# Substitutions in an antibody Fv directed at a Phytophthora RxLR effector

The target was an RxLR effector protein from Phytophthora.

Target sequence: MIDGLNDSYSDINLLLILNAAKQDPNTKKIAANLQDALVDKWLAVKKDPTYLKETFRDVPTADEMIQRYSKKLTFLSGTSS

Starting Fv, with VH and VL each numbered sequentially: VH: EVQLVESGGGLVQPGGSLRLSCAASGYISPGHMMHWVRQAPGKGLEWVGMIILGNGNTRFNPNFKDRFTISADTSKNTAYLQMNSLRAEDTAVYYCATDRIIGVFMTYWGQGTLVTVSS VL: DIQMTQSPSSLSASVGDRVTITCKSSQSILWKEFNDNLLAWYQQKPGKAPKLLIYWADELESGVPSRFSGSGSGTDFTLTISSLQPEDFATYYCQQIYSTPWTFGQGTKVEIK

Predicted complex (target, then binder):
Amino acid sequence: MIDGLNDSYSDINLLLILNAAKQDPNTKKIAANLQDALVDKWLAVKKDPTYLKETFRDVPTADEMIQRYSKKLTFLSGTSS
Amino acid sequence: EVQLVESGGGLVQPGGSLRLSCAASGYISPGHMMHWVRQAPGKGLEWVGMIILGNGNTRFNPNFKDRFTISADTSKNTAYLQMNSLRAEDTAVYYCATDRIIGVFMTYWGQGTLVTVSS
Amino acid sequence: DIQMTQSPSSLSASVGDRVTITCKSSQSILWKEFNDNLLAWYQQKPGKAPKLLIYWADELESGVPSRFSGSGSGTDFTLTISSLQPEDFATYYCQQIYSTPWTFGQGTKVEIK
């Protein structure tokens, strides 16, 4: 399911769709699950947060998501600094 | 979105061993950290250790590292706490906990399983 | 090891009161790279698992009533309940995850009069 959605859309289009879906009570839960799967994809390949900031600068709420991703990536890769 | 259920608690004599399980349901990711936290009756919370599911890396409270080990079977979405050389002071409720995929704090907790170490 | 010291150890208050619980760490838990504190607050009711209330020292977890708030940085942190409700009877714990072993405060028991 997640892979099929990613195959059909760029990451930019996917996040725009998911952001809109999170505003609707009927789709909020599934949108959050799909967003988690996207972040899991980024974690698996250790996607560069700077690249994500540039790629998604026009997507609402993406900055907070990318900052949380950066914290998670850094936390997992070592002990606290 | 993640549900955790601990099992394997019970009564054990001092010097004995016990293996606790933490079964996760819902979406589980290699980036999740699975924690064990214990609470002696009437006392506060004590972090035992954790495992990162995707790579098996662990961190331990030094108080337990020689007697307790943490492992996981990702095919079963289950983490384990192996407790050896048990003492009366190990009597506690043992919780497992995990984070959100995009988080680092213990967001989801199981109900706990009681371990009683008594002669 | 980082020690987390809560104050008070217990308190008794009336419904509607403003309640403040403090937590001091023995060293700074500010994650300088991100300018954020690796500090959480939990609520635990008798016979139940802890429930996350506040993370990053001041961010409210989803589903937690807005009467709860967190503040502070570095070594000094505060949990505030702006108007105490009967369901807020519980023990409250702070926790640092800056340096292993991750440690909890000793807890603050809040009793409703």

All structures and effects on binding described here were computational predictions, and none was measured.

## Trial 1: VH I101→V

VH I101→V, in CDR-H3, was predicted to give a better binder. The isoleucine had rested against target D36, V39 and D40 while its backbone hydrogen-bonded to target K72. Valine, also branched and hydrophobic but one carbon smaller, kept everything except the D40 contact. It may have fitted the space more comfortably, although the contacts alone did not explain the gain. The variant became the incumbent.

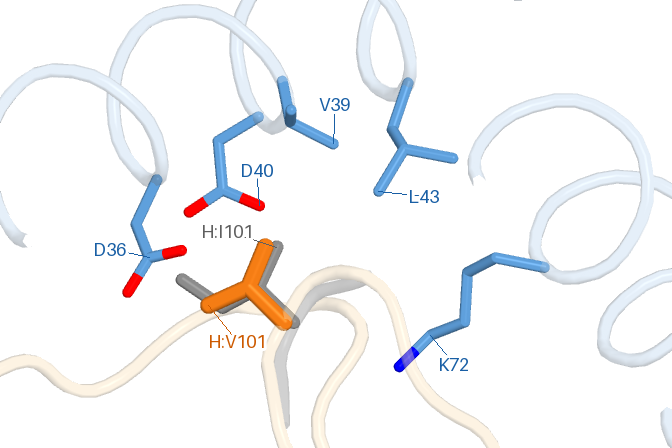
VH I101→V beside target D36, V39, D40, L43 and K72, with the old side chain gray, the new one orange and target residues blue. Here and below, any dashes link polar atoms that lie close in one sampled model; the text follows the consensus of the predictions, so the two can differ.

## Trial 2: VH N57→D and VL F34→L

Together, VH N57→D and VL F34→L severely compromised predicted affinity. In CDR-H2, N57 had touched target S80 and hydrogen-bonded to its backbone, whereas aspartate made no lasting contact. In CDR-L1, F34 had covered target S70, K71 and T74, and leucine no longer reached S70. Nearby contacts also shifted, with VL W31 leaving target K71 and VH I52 leaving target L76. Losing either the amide's hydrogen-bond donor or the broad aromatic face could have been responsible. The incumbent stayed.

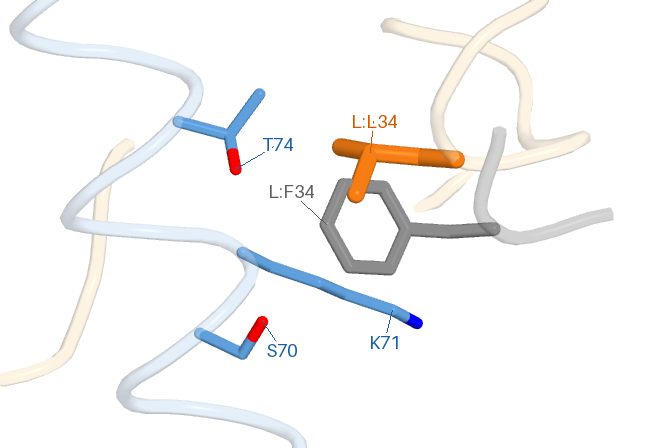
VL F34→L with target S70, K71 and T74.

## Trial 3: VL I29→V

Judged against the incumbent, the VL I29→V variant's modelled hold on the target was neither firmer nor looser. Neither residue at this CDR-L1 position made a consistent contact with the target, so the small trim probably left the binding surface intact. It was not carried forward.

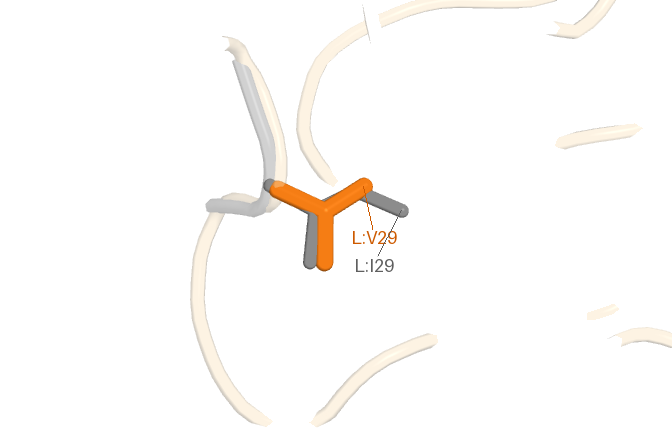
VL I29→V, with no target residue near enough to be drawn.

## Trial 4: VL W31→T

For VL W31→T, the computed call was weakened binding relative to the incumbent. This CDR-L1 tryptophan had lain across target K71, T74 and F75, and threonine held none of them. VH I102 also lost its contact with target Y69. An indole can cover both the hydrocarbon stem of a lysine and a neighboring aromatic ring, a span that threonine was presumably too small to bridge. Tryptophan was retained.

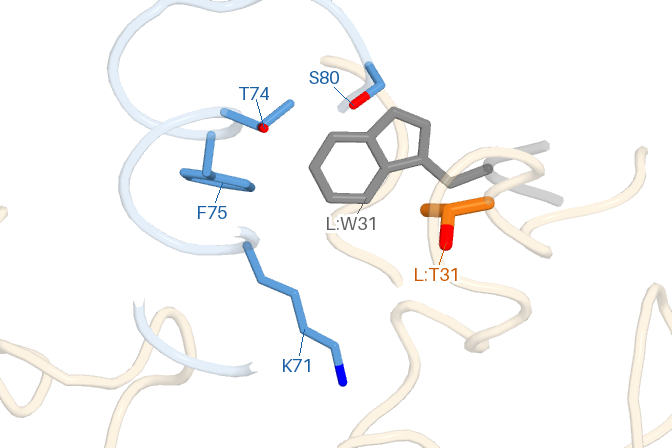
VL W31→T with target K71, T74, F75 and S80.

## Trial 5: VH R100→S

VH R100→S seemed to leave predicted affinity where it was. In the incumbent, this CDR-H3 residue bonded to target K72 through its backbone, which serine did as well. That probably explained why the arginine side chain was dispensable in this setting. A backbone hydrogen bond from VH G31 to target K72 disappeared at no evident cost. The substitution was not adopted.

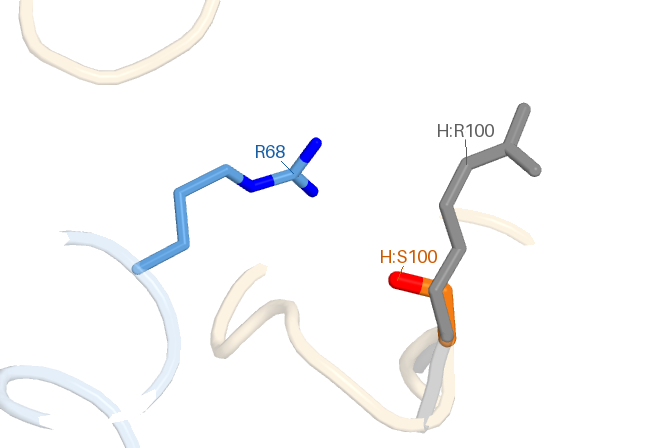
VH R100→S with target R68.

## Trial 6: VH Y27→F and VH S29→E

Once VH Y27→F and VH S29→E were introduced, the modelled interaction weakened. Both original CDR-H1 residues had hydrogen-bonded to target D40, and Y27 had also leaned on target D36, A37 and D40. Phenylalanine, lacking the hydroxyl, settled against target N33 and A37, while glutamate brought its negative charge up against D40.

New D40 contacts from the VH G31 backbone and VH V101 did not make up the difference. Trading two hydrogen-bond donors for a repelling charge was a plausible cause, though this trial could not apportion the loss. Neither substitution was kept.

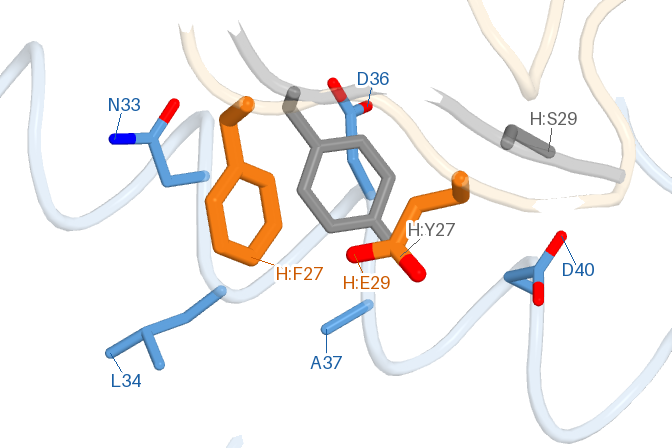
VH Y27→F and VH S29→E with target N33, L34, D36, A37 and D40.

## Trial 7: VH Y27→E and VH G31→L

The pair VH Y27→E and VH G31→L was predicted to give a far worse binder. The variant could not be placed reliably on the target, so its contacts were unknown. In the incumbent, VH Y27 sat against the acidic target residues D36 and D40, and the VH G31 backbone bonded to target K72. Glutamate might have been repelled by that acidic patch, but a contribution from leucine could not be excluded. The incumbent stood.

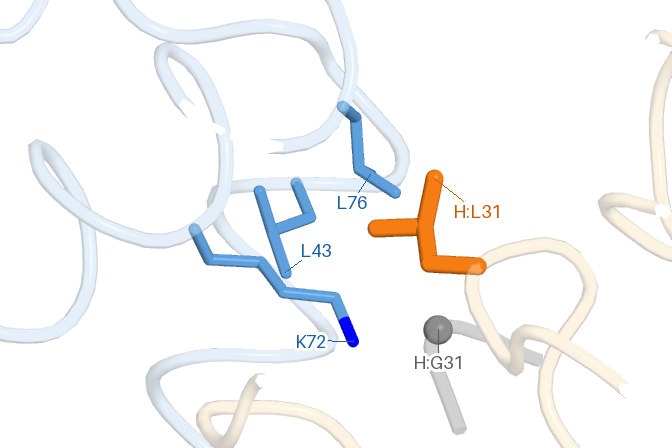
VH G31→L with target L43, K72 and L76.

## Trial 8: VH G31→F and VH I52→P

The combination of VH G31→F and VH I52→P boosted predicted affinity. Phenylalanine preserved the glycine's backbone bond to target K72 and added a ring against target L43, A44 and L76. In CDR-H2, proline gave up the contact that isoleucine had made with L76.

Elsewhere, VH R100 gained hydrogen bonds to target Q35 and the target A32 backbone, and the VH E1 backbone bonded to target N33. The contacts of VH I102 with target Y69 and VL Y55 with target R68 were lost. Covering a hydrophobic patch with the new ring was an appealing explanation, but neither substitution was tested alone. Both joined VH V101 in the new incumbent.

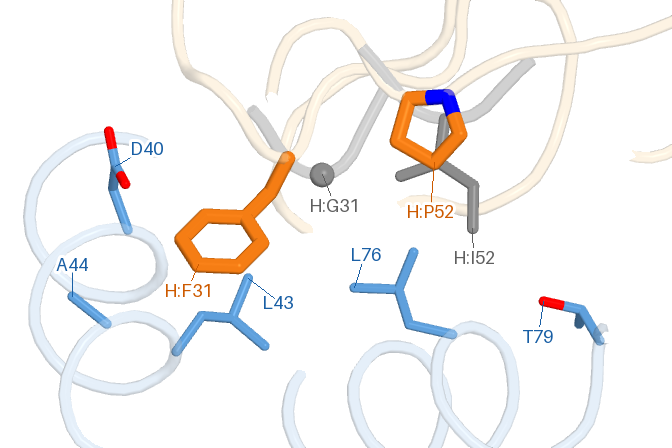
VH G31→F and VH I52→P with target D40, L43, A44, L76 and T79.

## Trial 9: VL D36→R

Compared with the incumbent, the VL D36→R variant's predicted hold was far looser. The CDR-L1 aspartate had formed a salt bridge with target K71, and no dependable binding arrangement emerged with arginine. The likely reason was that an attraction had been replaced by a bulkier, positive side chain facing a positive lysine. Aspartate was retained.

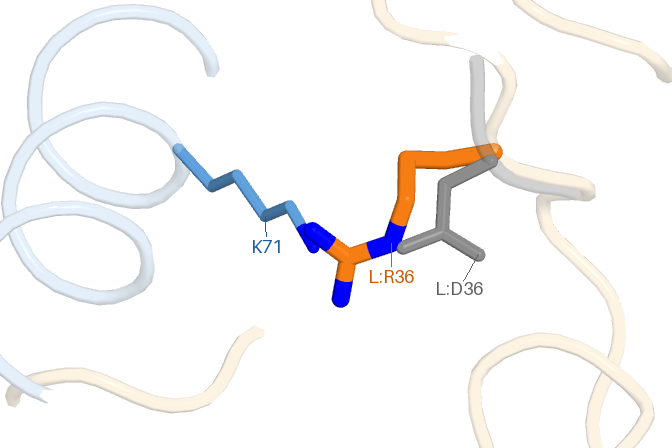
VL D36→R near target K71, with the variant overlaid on the earlier design's pose.

## Trial 10: VH F31→Y and VH D99→S

The computed call for VH F31→Y with VH D99→S was weaker binding. Tyrosine kept the phenylalanine's contacts and added hydrogen bonds to the backbone of target L43 and A44. In CDR-H3, however, the salt bridge from D99 to target K72 gave way to a glancing touch from serine. VH R100 also lost contacts with target Q35 and D36, and VH I102 lost its backbone bond to target D36. The missing charge partner for K72 seemed the likelier cause, though the tyrosine's effect was not isolated. The pair was set aside.

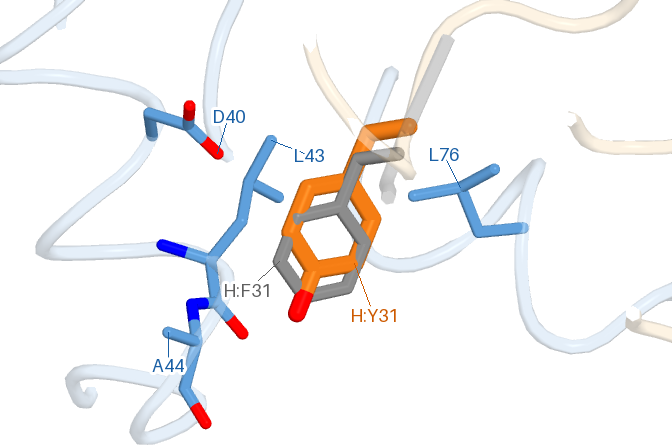
VH F31→Y with target D40, L43, A44 and L76.

## Trial 11: VL I97→E

VL I97→E appeared to leave predicted affinity much lower. Both isoleucine and glutamate at this CDR-L3 position touched target F75, so the contact survived while its chemistry changed. F75 was surrounded by nonpolar binder residues, and a carboxylate there would probably shed water with little compensation. Contacts suffered in the other chain too, including hydrogen bonds from VH F31 to target K72 and from VH R100 to target A32. The incumbent was unchanged.

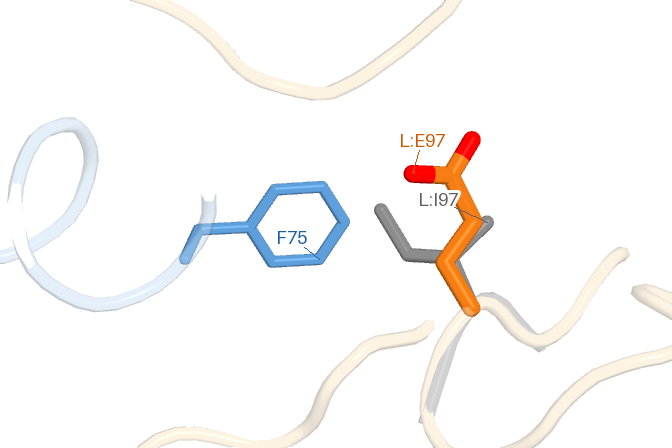
VL I97→E with target F75.

## Trial 12: VH S29→R and VL E59→G

With VH S29→R and VL E59→G in place, the predicted interaction weakened sharply. VH S29 had hydrogen-bonded to target D40, and VL E59, in CDR-L2, had formed a salt bridge with target R68. The variant's placement was too uncertain for new contacts to be read. Glycine necessarily removed the charge that paired with R68, and arginine may have crowded the site of a small serine. Neither was carried forward.

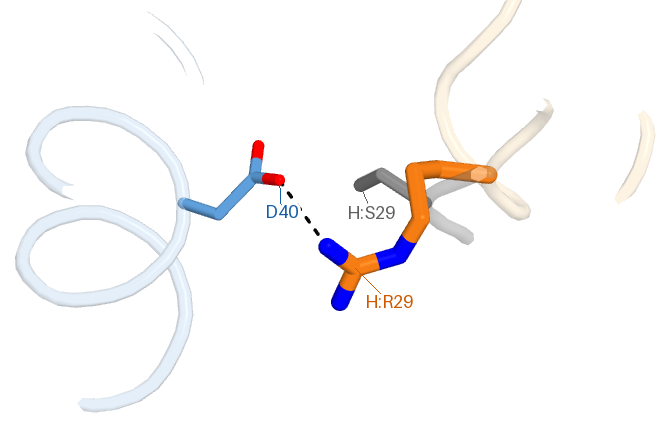
VH S29→R with target D40.

## Trial 13: VH S29→R and VL I97→V

VH S29→R combined with VL I97→V was expected to make a worse binder. Here arginine replaced the serine's hydrogen bond with a salt bridge to target D40, but neighboring VH Y27 lost its packing against target A37 and D40. Valine still touched target F75, with less nonpolar surface to offer. The arginine may have gained its charge pair by displacing the tyrosine, or valine may have fitted F75 less closely. The incumbent remained.

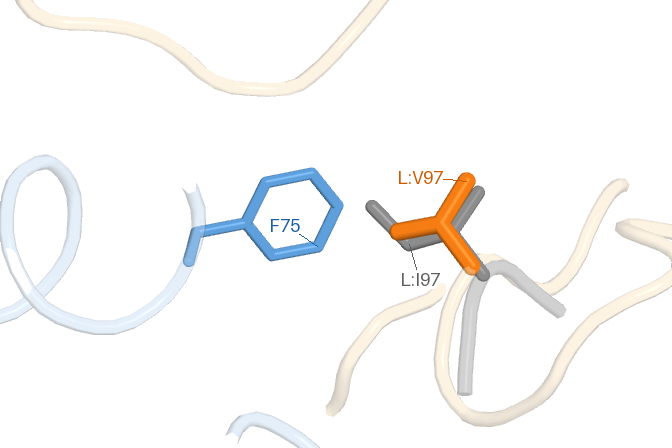
VL I97→V with target F75.

## Trial 14: VH V101→N and VL F34→Q

The substitutions VH V101→N and VL F34→Q compromised computed affinity. Asparagine added hydrogen bonds to target D40 and the target D36 backbone but lost the valine's contact with target V39. Glutamine hydrogen-bonded to target T74 in place of the ring's packing across target S70, K71 and T74. Both exchanged nonpolar contact for polar bonds, which may have gained little because such groups already bond well to water. Their separate effects were unresolved, and both were dropped.

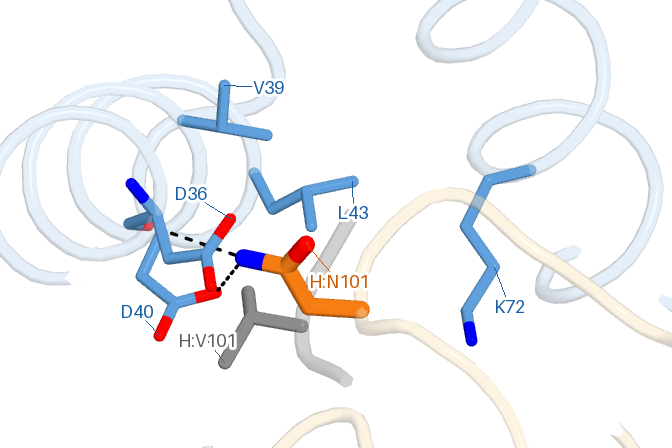
VH V101→N with target D36, V39, D40, L43 and K72.

## Trial 15: VH Y27→F and VH T58→N

Against the incumbent, the variant with VH Y27→F and VH T58→N was predicted to hold the target about as firmly. Phenylalanine lost the hydrogen bond to target D40 but stayed against target D36, A37 and D40. VH position 58, in CDR-H2, had no stable target contact before or after. This suggested that the ring mattered more than the hydroxyl at VH 27. It also pointed toward VH S29→E as the liability in trial 6, although the background differed. The pair was not adopted.

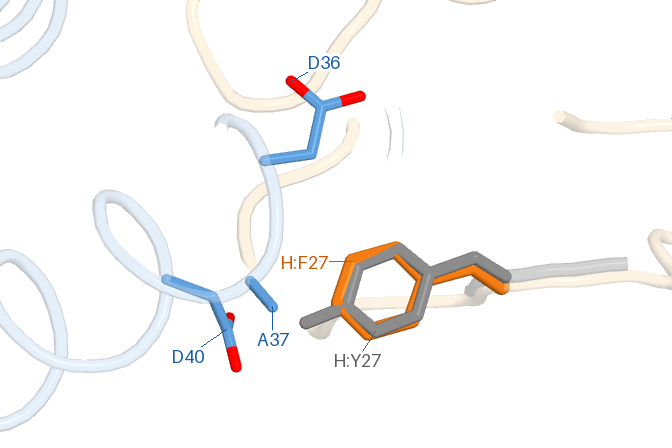
VH Y27→F with target D36, A37 and D40.

## Trial 16: VH Y27→K and VL E33→Y

For VH Y27→K with VL E33→Y, the prediction was greatly weakened binding. VH Y27 had lain against target D36, A37 and D40, whereas VL E33, in CDR-L1, had only grazed target T74. No trustworthy complex was obtained for the variant. Although lysine might seem suited to an acidic patch, variants with either charge at VH 27 had now fared badly, consistent with a need for the ring. Each carried a second substitution, so that inference remained tentative. The incumbent stayed.

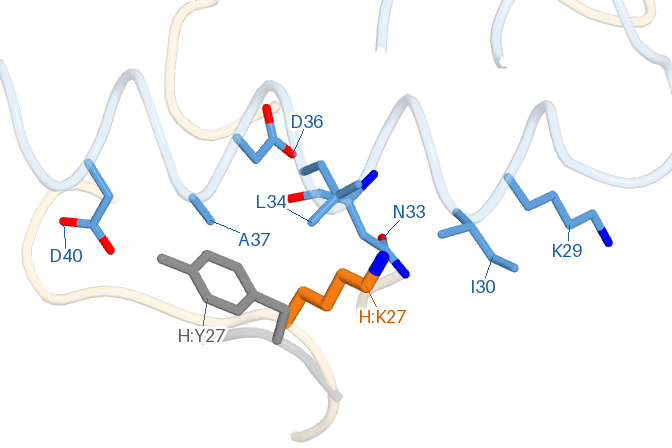
VH Y27→K near target K29, I30, N33, L34, D36, A37 and D40, with the variant overlaid on the earlier design's pose.

## Trial 17: VH N55→D

VH N55→D seemed to leave computed affinity essentially unchanged. Neither asparagine nor aspartate at this CDR-H2 position engaged the target steadily, so the added charge probably had little to attract or repel. The substitution was not carried forward.

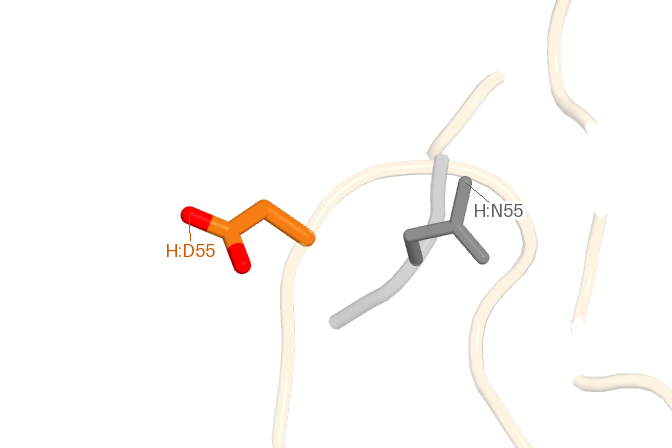
VH N55→D, with no target residue close enough to appear.

## Trial 18: VH N57→K and VH G103→D

Once VH N57→K and VH G103→D were introduced, the modelled interaction weakened. N57 had only brushed target L76, and lysine found no lasting partner. In CDR-H3, aspartate kept the glycine's backbone bond to target K72 and gained a salt bridge with target R68, to which VL Y55 also bonded. However, VH R100 lost contacts with target A32, Q35 and D36. Replacing the flexible glycine may have reshaped the loop at a cost greater than the new bridge repaid, though the lysine's share was unknown. Neither substitution was kept.

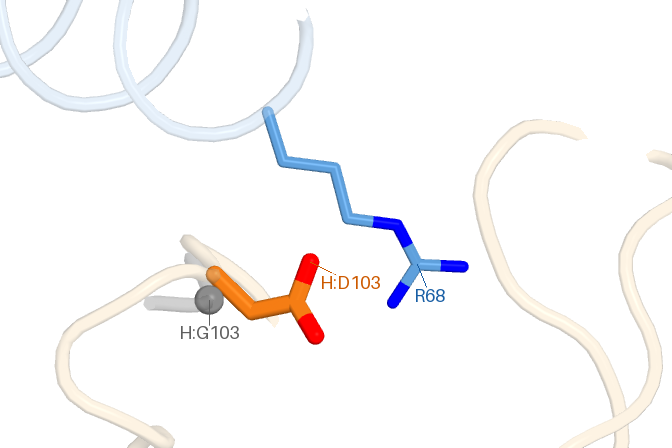
VH G103→D with target R68.

## The final design: VH G31→F, VH I52→P and VH I101→V

The best design was the incumbent from trial 8, carrying VH G31→F, VH I52→P and VH I101→V with VL unchanged. It was predicted to bind far better than the starting Fv, and confidence in its modelled interface was moderate.

Final sequence: VH: EVQLVESGGGLVQPGGSLRLSCAASGYISPFHMMHWVRQAPGKGLEWVGMIPLGNGNTRFNPNFKDRFTISADTSKNTAYLQMNSLRAEDTAVYYCATDRVIGVFMTYWGQGTLVTVSS VL: DIQMTQSPSSLSASVGDRVTITCKSSQSILWKEFNDNLLAWYQQKPGKAPKLLIYWADELESGVPSRFSGSGSGTDFTLTISSLQPEDFATYYCQQIYSTPWTFGQGTKVEIK

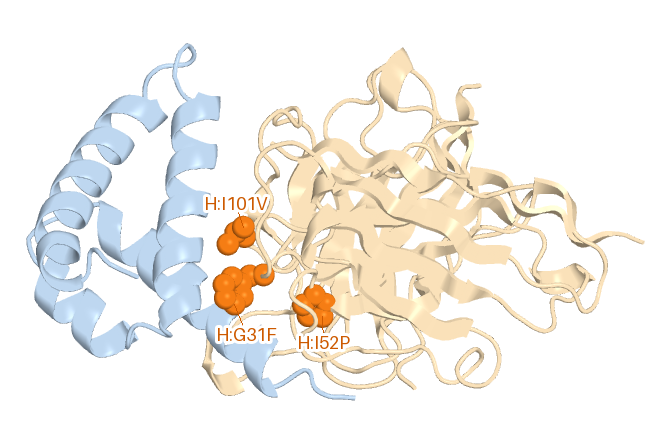
The whole final complex, with the target pale blue, the binder pale orange and side chains that differ from the start as orange spheres.

## What this target wanted from a binder

The predictions favored aromatic and aliphatic side chains laid against the target's helices. Target F75 was enclosed by VH M33 and V104 and by VL W31, L38, I97 and W102, while VL W31 and F34 covered target K71 and T74. VH F31, introduced together with VH P52, reached target L43, A44 and L76. Along target D36 to D40, the preferred arrangement appeared to be an aromatic ring at VH 27, a small hydrogen-bond donor at VH 29 and a compact hydrophobic valine at VH 101.

They also favored keeping an acidic partner for each central basic residue: VH D99 for target K72, VL D36 for target K71 and VL E59 for target R68. Only VL D36 was tested alone. Target K72 was further held by backbone hydrogen bonds from CDR-H1 and CDR-H3, which argued for preserving those loops' shapes, including the glycine at VH 103.

The clearest things to avoid were a charge at VL 97, charge reversal at VL 36 and a small residue in place of VL W31. Paired substitutions also cautioned against charged residues at VH 27 or VH 29 and against removing the ring at VL 34. Several variants gained hydrogen bonds or salt bridges and were still predicted to bind worse, so the predictions favored protecting existing packing and charge pairs over adding polar contacts at their expense.